**Sequence changes at a modelled minibinder interface with a DUF2913 family protein**

The target is a DUF2913 family protein from Enterobacterales; the sequence shown may be one domain of it.

Target sequence: MSQTITRKTGHFAWCALVALHLARREGLVQSDMQKNLFLIRWLATAKKQRRFDRDVTPDIDWLLQQGRTLGSRAKLPQKLDYLYRSCTGALHEQSDLFRLTYALESAKEAGFAYQLLSDKSWHRRHAVSPDTLSNTICLSKNALEQAFDTDGHQTAHLPVKIGGDIAALAELLTQCGWQLITTDNPPLYLLLTLINPSISAG

Starting binder, 73 residues: MSKFELNAEIIRYAKRIGSEYFGKGTAFANIFVRIGAALMRRIYRESGESLTLEELYEAFEERLDEVFEDIFE

The two are predicted to dock like this:
Amino acid sequence: MSQTITRKTGHFAWCALVALHLARREGLVQSDMQKNLFLIRWLATAKKQRRFDRDVTPDIDWLLQQGRTLGSRAKLPQKLDYLYRSCTGALHEQSDLFRLTYALESAKEAGFAYQLLSDKSWHRRHAVSPDTLSNTICLSKNALEQAFDTDGHQTAHLPVKIGGDIAALAELLTQCGWQLITTDNPPLYLLLTLINPSISAG
Amino acid sequence: MSKFELNAEIIRYAKRIGSEYFGKGTAFANIFVRIGAALMRRIYRESGESLTLEELYEAFEERLDEVFEDIFE
Repeated sequence: MSQTITRKTGHFAWCALVALHLARREGLVQSDMQKNLFLIRWLATAKKQRRFDRDVTPDIDWLLQQGRTLGSRAKLPQKLDYLYRSCTGALHEQSDLFRLTYALESAKEAGFAYQLLSDKSWHRRHAVSPDTLSNTICLSKNALEQAFDTDGHQTAHLPVKIGGDIAALAELLTQCGWQLITTDNPPLYLLLTLINPSISAG
Repeated sequence: MSKFELNAEIIRYAKRIGSEYFGKGTAFANIFVRIGAALMRRIYRESGESLTLEELYEAFEERLDEVFEDIFE
């Protein structure tokens, strides 16, 4: 989840919790059933009025569905508090290696498969098909071991071989905090973290 | 199993579980993937890195309440 989406979602959760707090101070909402009904009404109104960015809409929809089907057992105040704390507190710090793996798994949803190759397969001339229908990202097991330290921080550029829509992949990787660097030797590219890099981009 | 391969497997598992509980595209599902993966990595490390994936997921499910105790009721 990007920093911008996290900020927007945290703001949404804060506004909902503040609204509930104010209603409780007025004596209008006391029981769990009353809290649930208040939040359902507030969420539905916020959605209808487009009060929040559409990146937040899936969360509003899910919370509404929970509140309407489960009643007070949905625990909407607790879910909103969890969402707020998760978006405004420090999430678990993730190593560069984890962030890369997450980005590559997310690329599958955009139609890019990845393959983890042995050194032998990596050096073969036909190891990567440049067919646009295949949309494939090939990584070397050895290069992964060499590009990241034991804590998973990137210490060297990561070579990758890519077939398919390079521009689309580069944009997706940038959104995930990874820079795709062109080389003079297609299909070879380099990956570099955009987040606290210990090596220069270039 | 390499650290990359472990990460890939636990991310896939956490995405499936998070989607079942929170729906696709929610911040709840995305947060679950990050926190759940961190817990699974810790469980794996504490075991001396000897668990099979099946054993790891079983251990993770037993501790799932530590991740989202109030949310999974």

The structures and the changes in binding described here are outputs of a computational model, not experimental observations.

1. The first variant carries R12Y/Y21W/T26N and is compared with the starting sequence, which serves as the working design. R12Y/Y21W/T26N vs. the working design: much weaker, by prediction. R12 and Y21 lie on the binder's first helix, T26 in the loop after it. In the working design R12 forms a salt bridge with target E105 and a hydrogen bond to Y114, Y21 lies at the edge of W62, and T26 rests against P58, D59 and W62. The model settles on no reliable placement for the variant, so its new contacts cannot be read. Loss of the positive charge facing E105 may contribute, but the three replacements are not separated. None is kept.

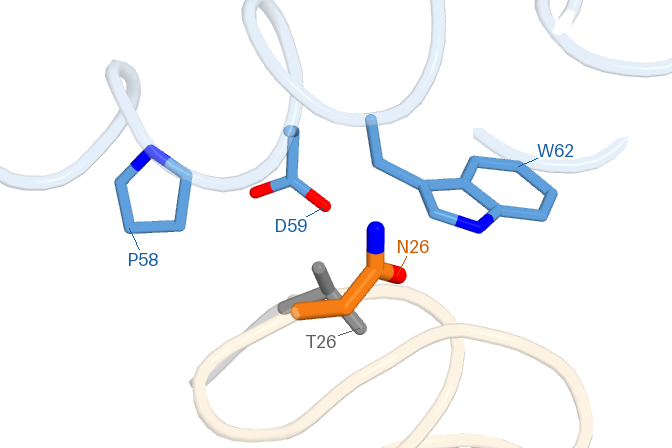
Close-up of T26N laid onto the earlier design's pose, with the old side chain in gray, the new one in orange and target residues P58, D59 and W62 in blue. Here and below, any dashes link polar atoms that lie close in one sampled model; a bond that most other predictions lack is treated as absent in the text.

2. The second variant makes one replacement, F28V, on the second helix. The predicted verdict on F28V is reduced binding. In the working design the F28 ring sits among target W62, L63, K79, Y82 and L83, a largely hydrophobic group. V28 keeps only the contact with L83, and the binder shifts in its modelled position; T26 loses its contact with D59, and A27 its contact with M1. The likely reason is size: valine is too small to fill the space that the aromatic ring occupies. Since F28V stands alone, the predicted loss belongs to it. The working design keeps F28.

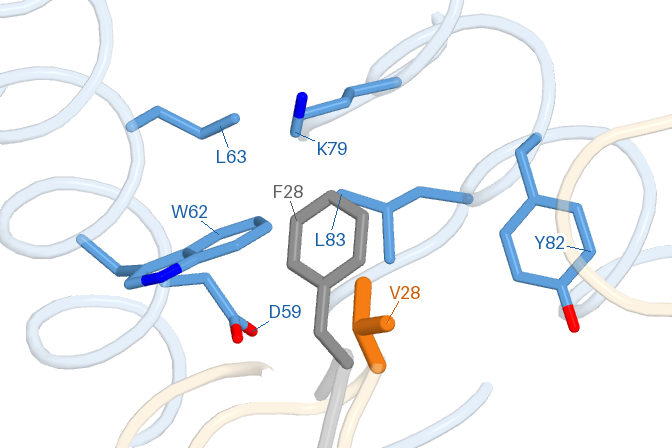
Close-up of F28V with target residues D59, W62, L63, K79, Y82 and L83.

3. The third variant combines F4Y on the first helix with F28Y and N30H on the second. For the mutation F4Y/F28Y/N30H, the predicted binding call is greatly weakened relative to the working design. Y4 stays against target T101, L104, Y114, L116 and L144 but loses L97. Y28 gives up Y82 and gains a hydrogen bond to the backbone of K79, while H30 exchanges M1 for packing and a hydrogen bond with Y102. Elsewhere, F22 loses its backbone hydrogen bond to W62. A plausible cost is the placing of polar hydroxyl groups in greasy surroundings at positions 4 and 28, though the shares of the three replacements are unknown. All are dropped.

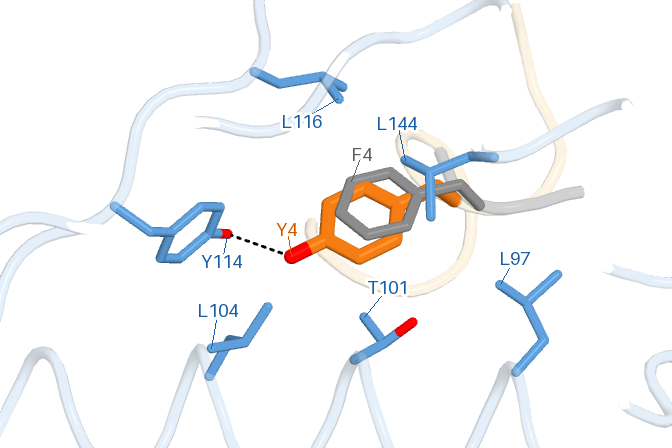
Close-up of F4Y with target residues L97, T101, L104, Y114, L116 and L144.

4. The fourth variant replaces one residue on the second helix, R34Q. It is binding to the target that is assessed, and the R34Q variant is predicted to bind more strongly than the working design. R34 has only marginal contact with target M1, L91, H92 and Q94. Q34 is no more firmly engaged, grazing L91, Q94, F98 and Y102, and the backbone hydrogen bond from F22 to W62 is lost. The contacts therefore do not account for the gain. One inference is that a neutral side chain suits this mostly uncharged patch better than arginine does. R34Q is carried forward, and the working design now has Q34.

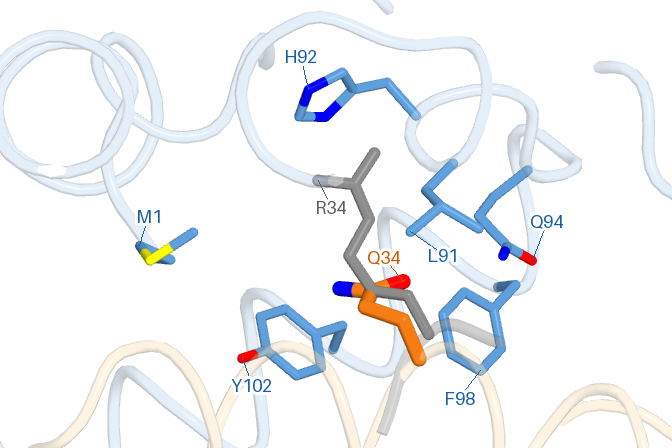
Close-up of R34Q with target residues M1, L91, H92, Q94, F98 and Y102.

5. The fifth variant joins F4Y on the first helix, A37D on the second and E73V at the C-terminal end. Scoring F4Y/A37D/E73V suggests much poorer binding to the target. Y4 again loses target L97 while keeping its other neighbours. D37 still touches F98, as A37 does, and V73 has no lasting contact where E73 has only a slight one. Q34 gains a hydrogen bond to Q94, but K3 loses its hydrogen bond to the backbone of T150. Placing a charged aspartate against the F98 ring is probably unfavourable; how much of the loss it causes, and how much F4Y does, remains open. The working design is unchanged.

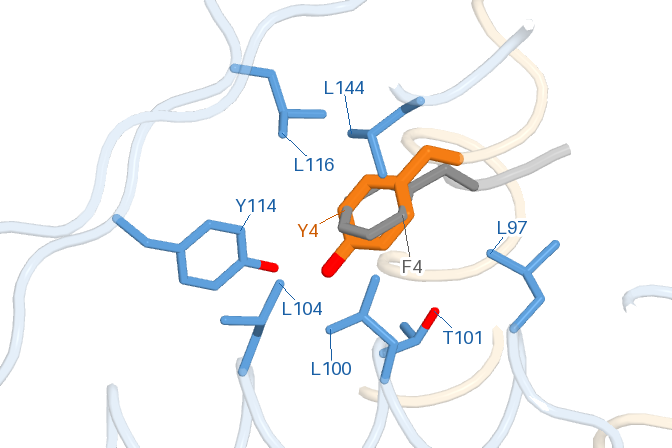
Close-up of F4Y with target residues L97, L100, T101, L104, Y114, L116 and L144.

6. The sixth variant carries N7K and K15M on the first helix and D70E in the C-terminal loop. N7K/K15M/D70E vs. the working design: much weaker, as modelled. K15 forms a salt bridge with target E109; M15 instead lies against Y102 and E105. K7 exchanges contact with F98 for contact with L97, and E70 merely grazes Y82. The hydrogen bonds from K3 to the backbone of T150 and from R12 to Y114 also disappear. The loss of a positive charge beside the acidic E109 offers a reasonable partial explanation, although N7K may matter as well. None of the three is retained.

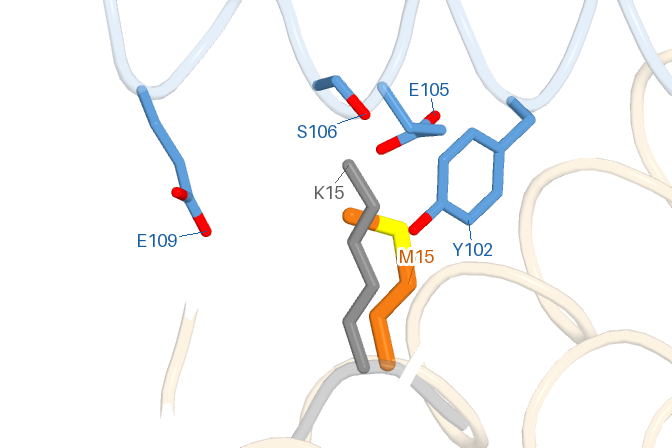
Close-up of K15M with target residues Y102, E105, S106 and E109.

7. The seventh variant makes two conservative replacements on the second helix, A37S/R41K. The predicted verdict on A37S/R41K is unchanged binding. S37 keeps the contact that A37 makes with target F98. K41 retains the hydrogen bond to Q94 but no longer packs against F98, and A27 loses M1. Both new side chains preserve the general character of the old ones, small at 37 and positively charged at 41, which probably explains the small effect. An equal result does not displace the working design, so A37 and R41 stay.

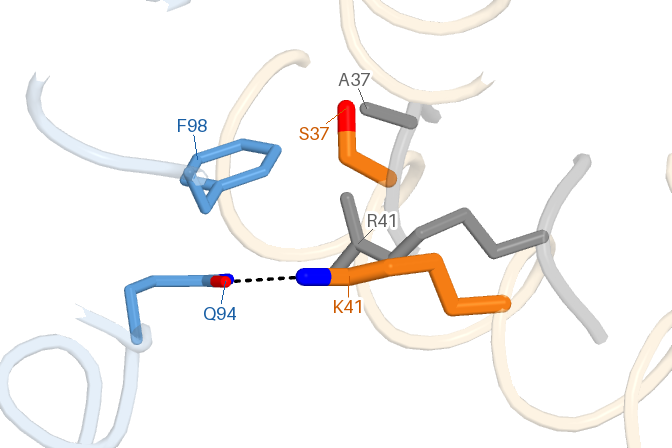
Close-up of R41K and A37S with target residues Q94 and F98.

8. The eighth variant places K3R, F4W and Y21E on the first helix. For the mutation K3R/F4W/Y21E, the predicted binding call is improved relative to the working design. K3 makes a hydrogen bond to the backbone of target T150; R3 bonds to the backbone of D149 instead, forms a salt bridge with E145 and packs against L97. W4 keeps all the neighbours of F4, adds L100 and makes a hydrogen bond to Y114. E21 only grazes W62, without the backbone hydrogen bond seen at Y21, and E5 loses its salt bridge with K141. The larger aromatic surface at 4 and the new charge pairing at 3 probably help, but no variant isolates them. All three replacements enter the working design.

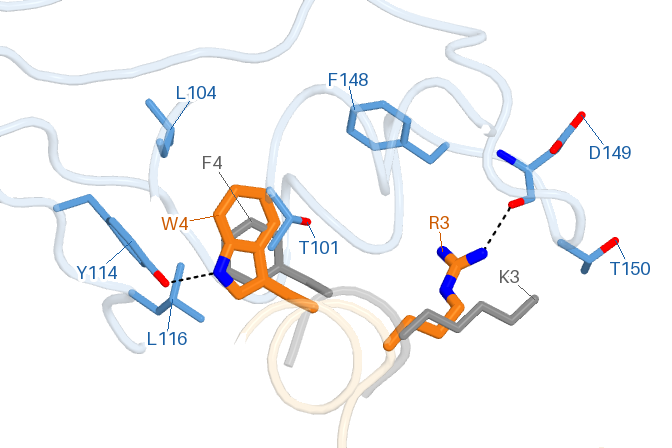
Close-up of F4W and K3R with target residues T101, L104, Y114, L116, F148, D149 and T150.

9. The ninth variant has Q34H and I35K on the second helix and I71M in the C-terminal loop. It is binding to the target that is assessed, and the Q34H/I35K/I71M variant is predicted to bind as strongly as the working design. Q34 holds target Q94 through hydrogen bonds from both its side chain and its backbone; H34 loses these but packs against Q94, F98 and Y102. K35 only skims Y82, where I35 packs, and M71 keeps the contact of I71 with Y82. The exchange of hydrogen bonds for packing at 34 may roughly balance. The working design remains as it was.

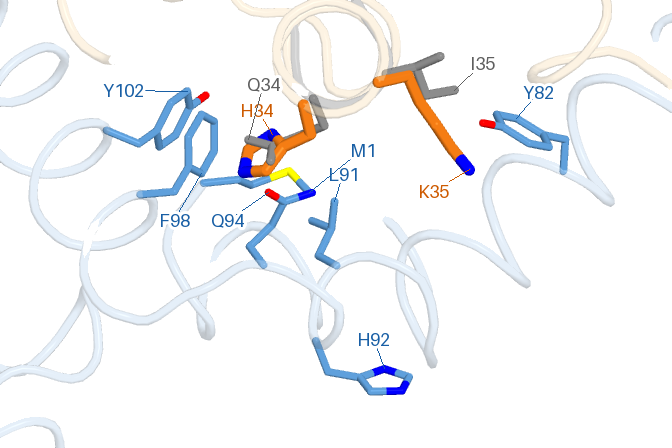
Close-up of Q34H and I35K with target residues M1, Y82, L91, H92, Q94, F98 and Y102.

10. The tenth variant makes two replacements on the first helix, K15E/F22Q. Scoring K15E/F22Q suggests much poorer binding to the target. K15 has a salt bridge with target E109 and a hydrogen bond to S106; E15 has neither, and only brushes Y102. Q22 still touches W62, but without the aromatic ring of F22. On the second helix, F28 loses L63 and K79, while I31 gains T9 and C87. Reversing the charge at 15 beside E109 is expected to cause repulsion, though the contribution of F22Q cannot be separated. K15 and F22 are retained.

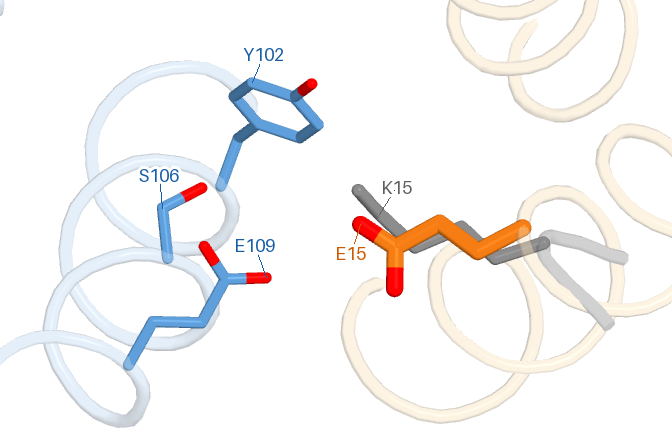
Close-up of K15E with target residues Y102, S106 and E109.

11. The eleventh variant pairs R12N on the first helix with V33Y on the second. R12N/V33Y vs. the working design: much weaker, according to the model. R12 forms a salt bridge with target E105, despite the like charge of nearby K108. N12 makes a hydrogen bond to E105 instead. Y33 touches Y102 just as V33 does, while I11 loses E105 and Q34 loses its side-chain hydrogen bond to Q94. A neutral asparagine cannot replace the charge attraction to E105, which may explain part of the loss. The larger ring at 33 could also contribute. Neither replacement is kept.

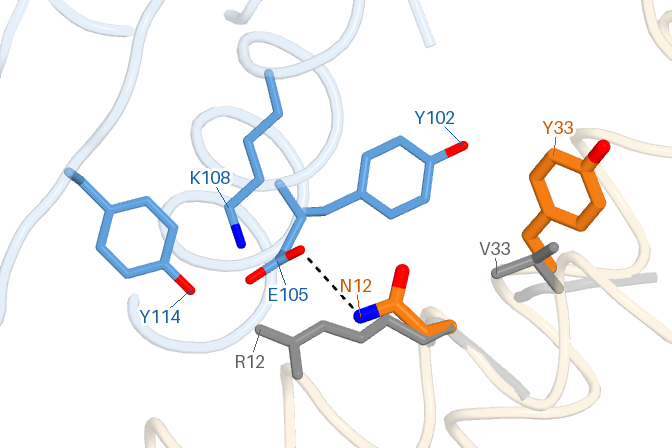
Close-up of R12N and V33Y with target residues Y102, E105, K108 and Y114.

12. The twelfth variant combines I11L on the first helix with F72W near the C-terminus. The predicted verdict on I11L/F72W is reduced binding. I11 lies against target F98, T101, Y102 and E105; L11 keeps all but T101. W72 touches W62 and K79, exactly as F72 does, and V33 loses its contact with Y102. These are modest changes, and they do not fully explain the result. Leucine's different branching may fit the groove less well, but the pair is not separated. The working design keeps I11 and F72.

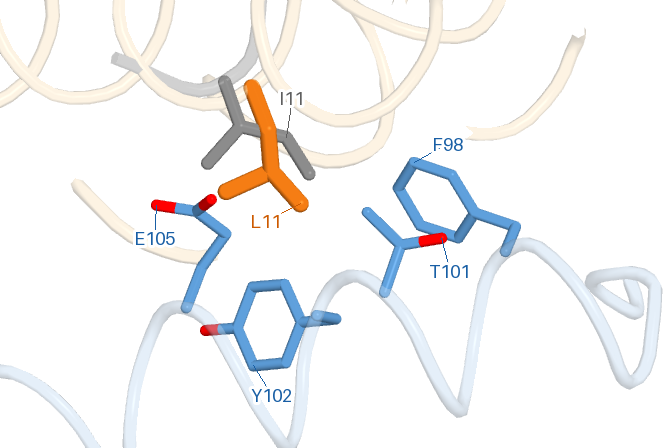
Close-up of I11L with target residues F98, T101, Y102 and E105.

13. The thirteenth variant carries R3T/F22R, both on the first helix. For the mutation R3T/F22R, the predicted binding call is greatly weakened relative to the working design. R3 has a salt bridge with target E145, a hydrogen bond to the backbone of D149 and packing against L97; T3 keeps only the last. R22 grazes W62, where F22 packs against it. N30 also loses M1, and Q34 its side-chain hydrogen bond to Q94. The short, uncharged threonine cannot pair with E145, a likely source of some of the loss, but F22R may be equally responsible. Both are rejected.

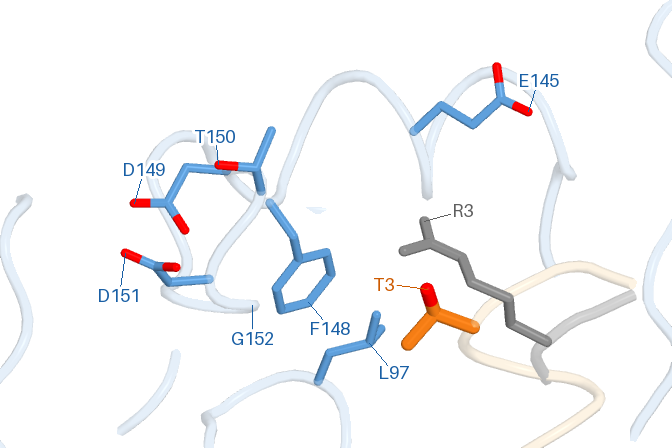
Close-up of R3T with target residues L97, E145, F148, D149, T150, D151 and G152.

14. The fourteenth variant makes two replacements on the second helix, N30L/Q34F. It is binding to the target that is assessed, and the N30L/Q34F variant is predicted to bind more strongly than the working design. N30 packs against target M1 and has a hydrogen bond to Y102; L30 packs against Y102 instead. F34 gives up the side-chain hydrogen bond to Q94 but keeps the backbone one, and its ring lies against L91, Q94, F98 and Y102. K15 gains contact with Y102. Greater hydrophobic surface facing these rings and L91 is the probable benefit, shared in unknown proportion. Both replacements join the working design.

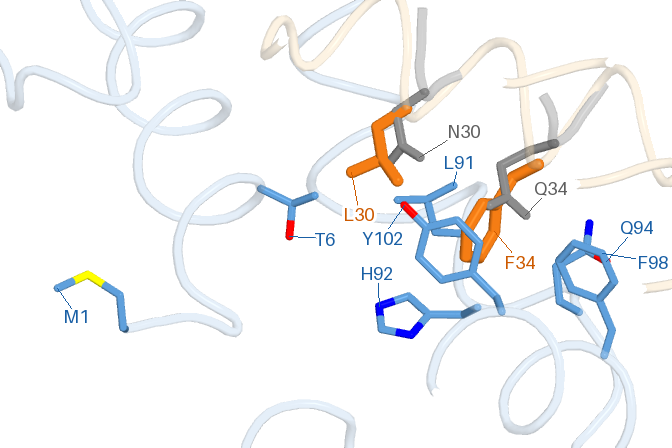
Close-up of Q34F and N30L with target residues M1, T6, L91, H92, Q94, F98 and Y102.

15. The fifteenth variant has E21K at the end of the first helix and T26R in the following loop. Scoring E21K/T26R suggests unchanged binding to the target. E21 makes a backbone hydrogen bond to target W62, whereas K21 has only a glancing contact. R26 keeps P58 and, in place of T26's packing against D59, forms a backbone hydrogen bond to it. R3 loses its hydrogen bond to the backbone of F148. These small gains and losses may simply offset one another. The working design retains E21 and T26.

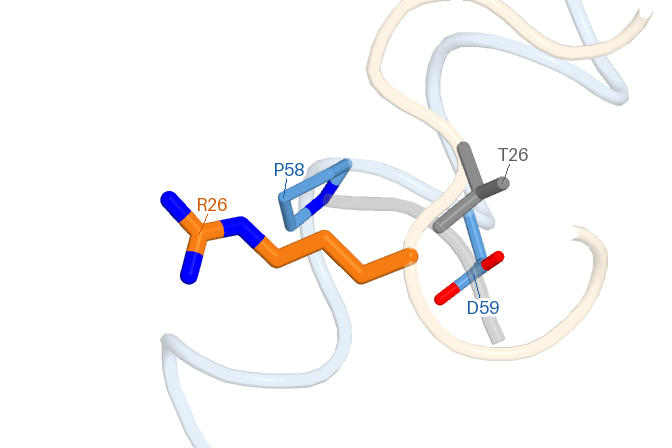
Close-up of T26R with target residues P58 and D59.

16. The sixteenth variant makes a single replacement, A8Y, on the first helix. A8Y vs. the working design: weaker, by prediction. A8 touches only target E105. Y8 reaches T101, E105 and Y114 and forms hydrogen bonds to E105 and K108, so its own contacts increase. Its neighbours pay, however: R3 loses L97, W4 loses Y114 and N7 loses F98. The bulk of tyrosine probably disturbs side chains that are already well placed. As the only replacement, A8Y accounts for the predicted loss, and A8 stays.

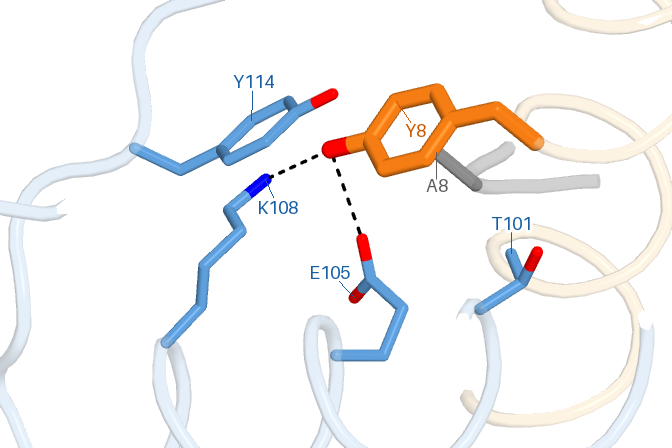
Close-up of A8Y with target residues T101, E105, K108 and Y114.

The overall best is the variant of trial 14, predicted to bind far more strongly than the starting design. It differs from that design by K3R, F4W, Y21E, N30L and R34F, the last reached by way of Q34.

Final binder: MSRWELNAEIIRYAKRIGSEEFGKGTAFALIFVFIGAALMRRIYRESGESLTLEELYEAFEERLDEVFEDIFE

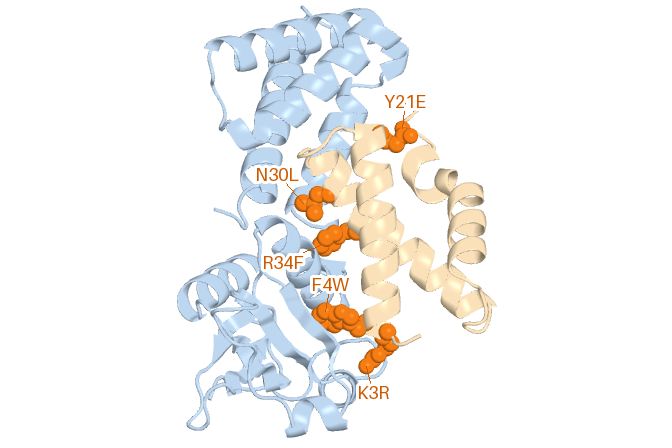
The whole final complex, with the target in pale blue, the binder in pale orange and the side chains that differ from the start as orange spheres.

For this target, the predictions favor a binder whose first helix combines a large aromatic residue with well-placed positive charges. Position 4 faces target L97, L100, T101, L104, Y114, L116 and L144; tryptophan appears in an improved variant, tyrosine in two much weaker ones, always with other replacements. Arginine at 3, arginine at 12 and lysine at 15 face E145, E105 and E109 respectively. Every variant that removes one of these charges is predicted to be much weaker, though each carries other changes too. Position 22 seems to need its phenylalanine against W62, with the same reservation.

On the second helix, phenylalanine at 28 fills the pocket around W62, L63, K79, Y82 and L83, and the valine variant shows directly that a smaller side chain is predicted to cost binding. Positions 30 and 34 favor hydrophobic side chains towards Y102, F98 and L91; at 34, the loss of arginine's charge is favorable by itself. Position 37 accepts alanine or serine, while aspartate is suspect. Position 8 should stay small, since tyrosine there is predicted to weaken binding despite its added contacts. Positions 21, 26, 35, 41 and 71 each tolerate at least one replacement, and offer more freedom. What the predictions advise against is neutral or acidic residues opposite the target's glutamates, polar groups in its hydrophobic pockets, and added bulk where the helix already fits closely.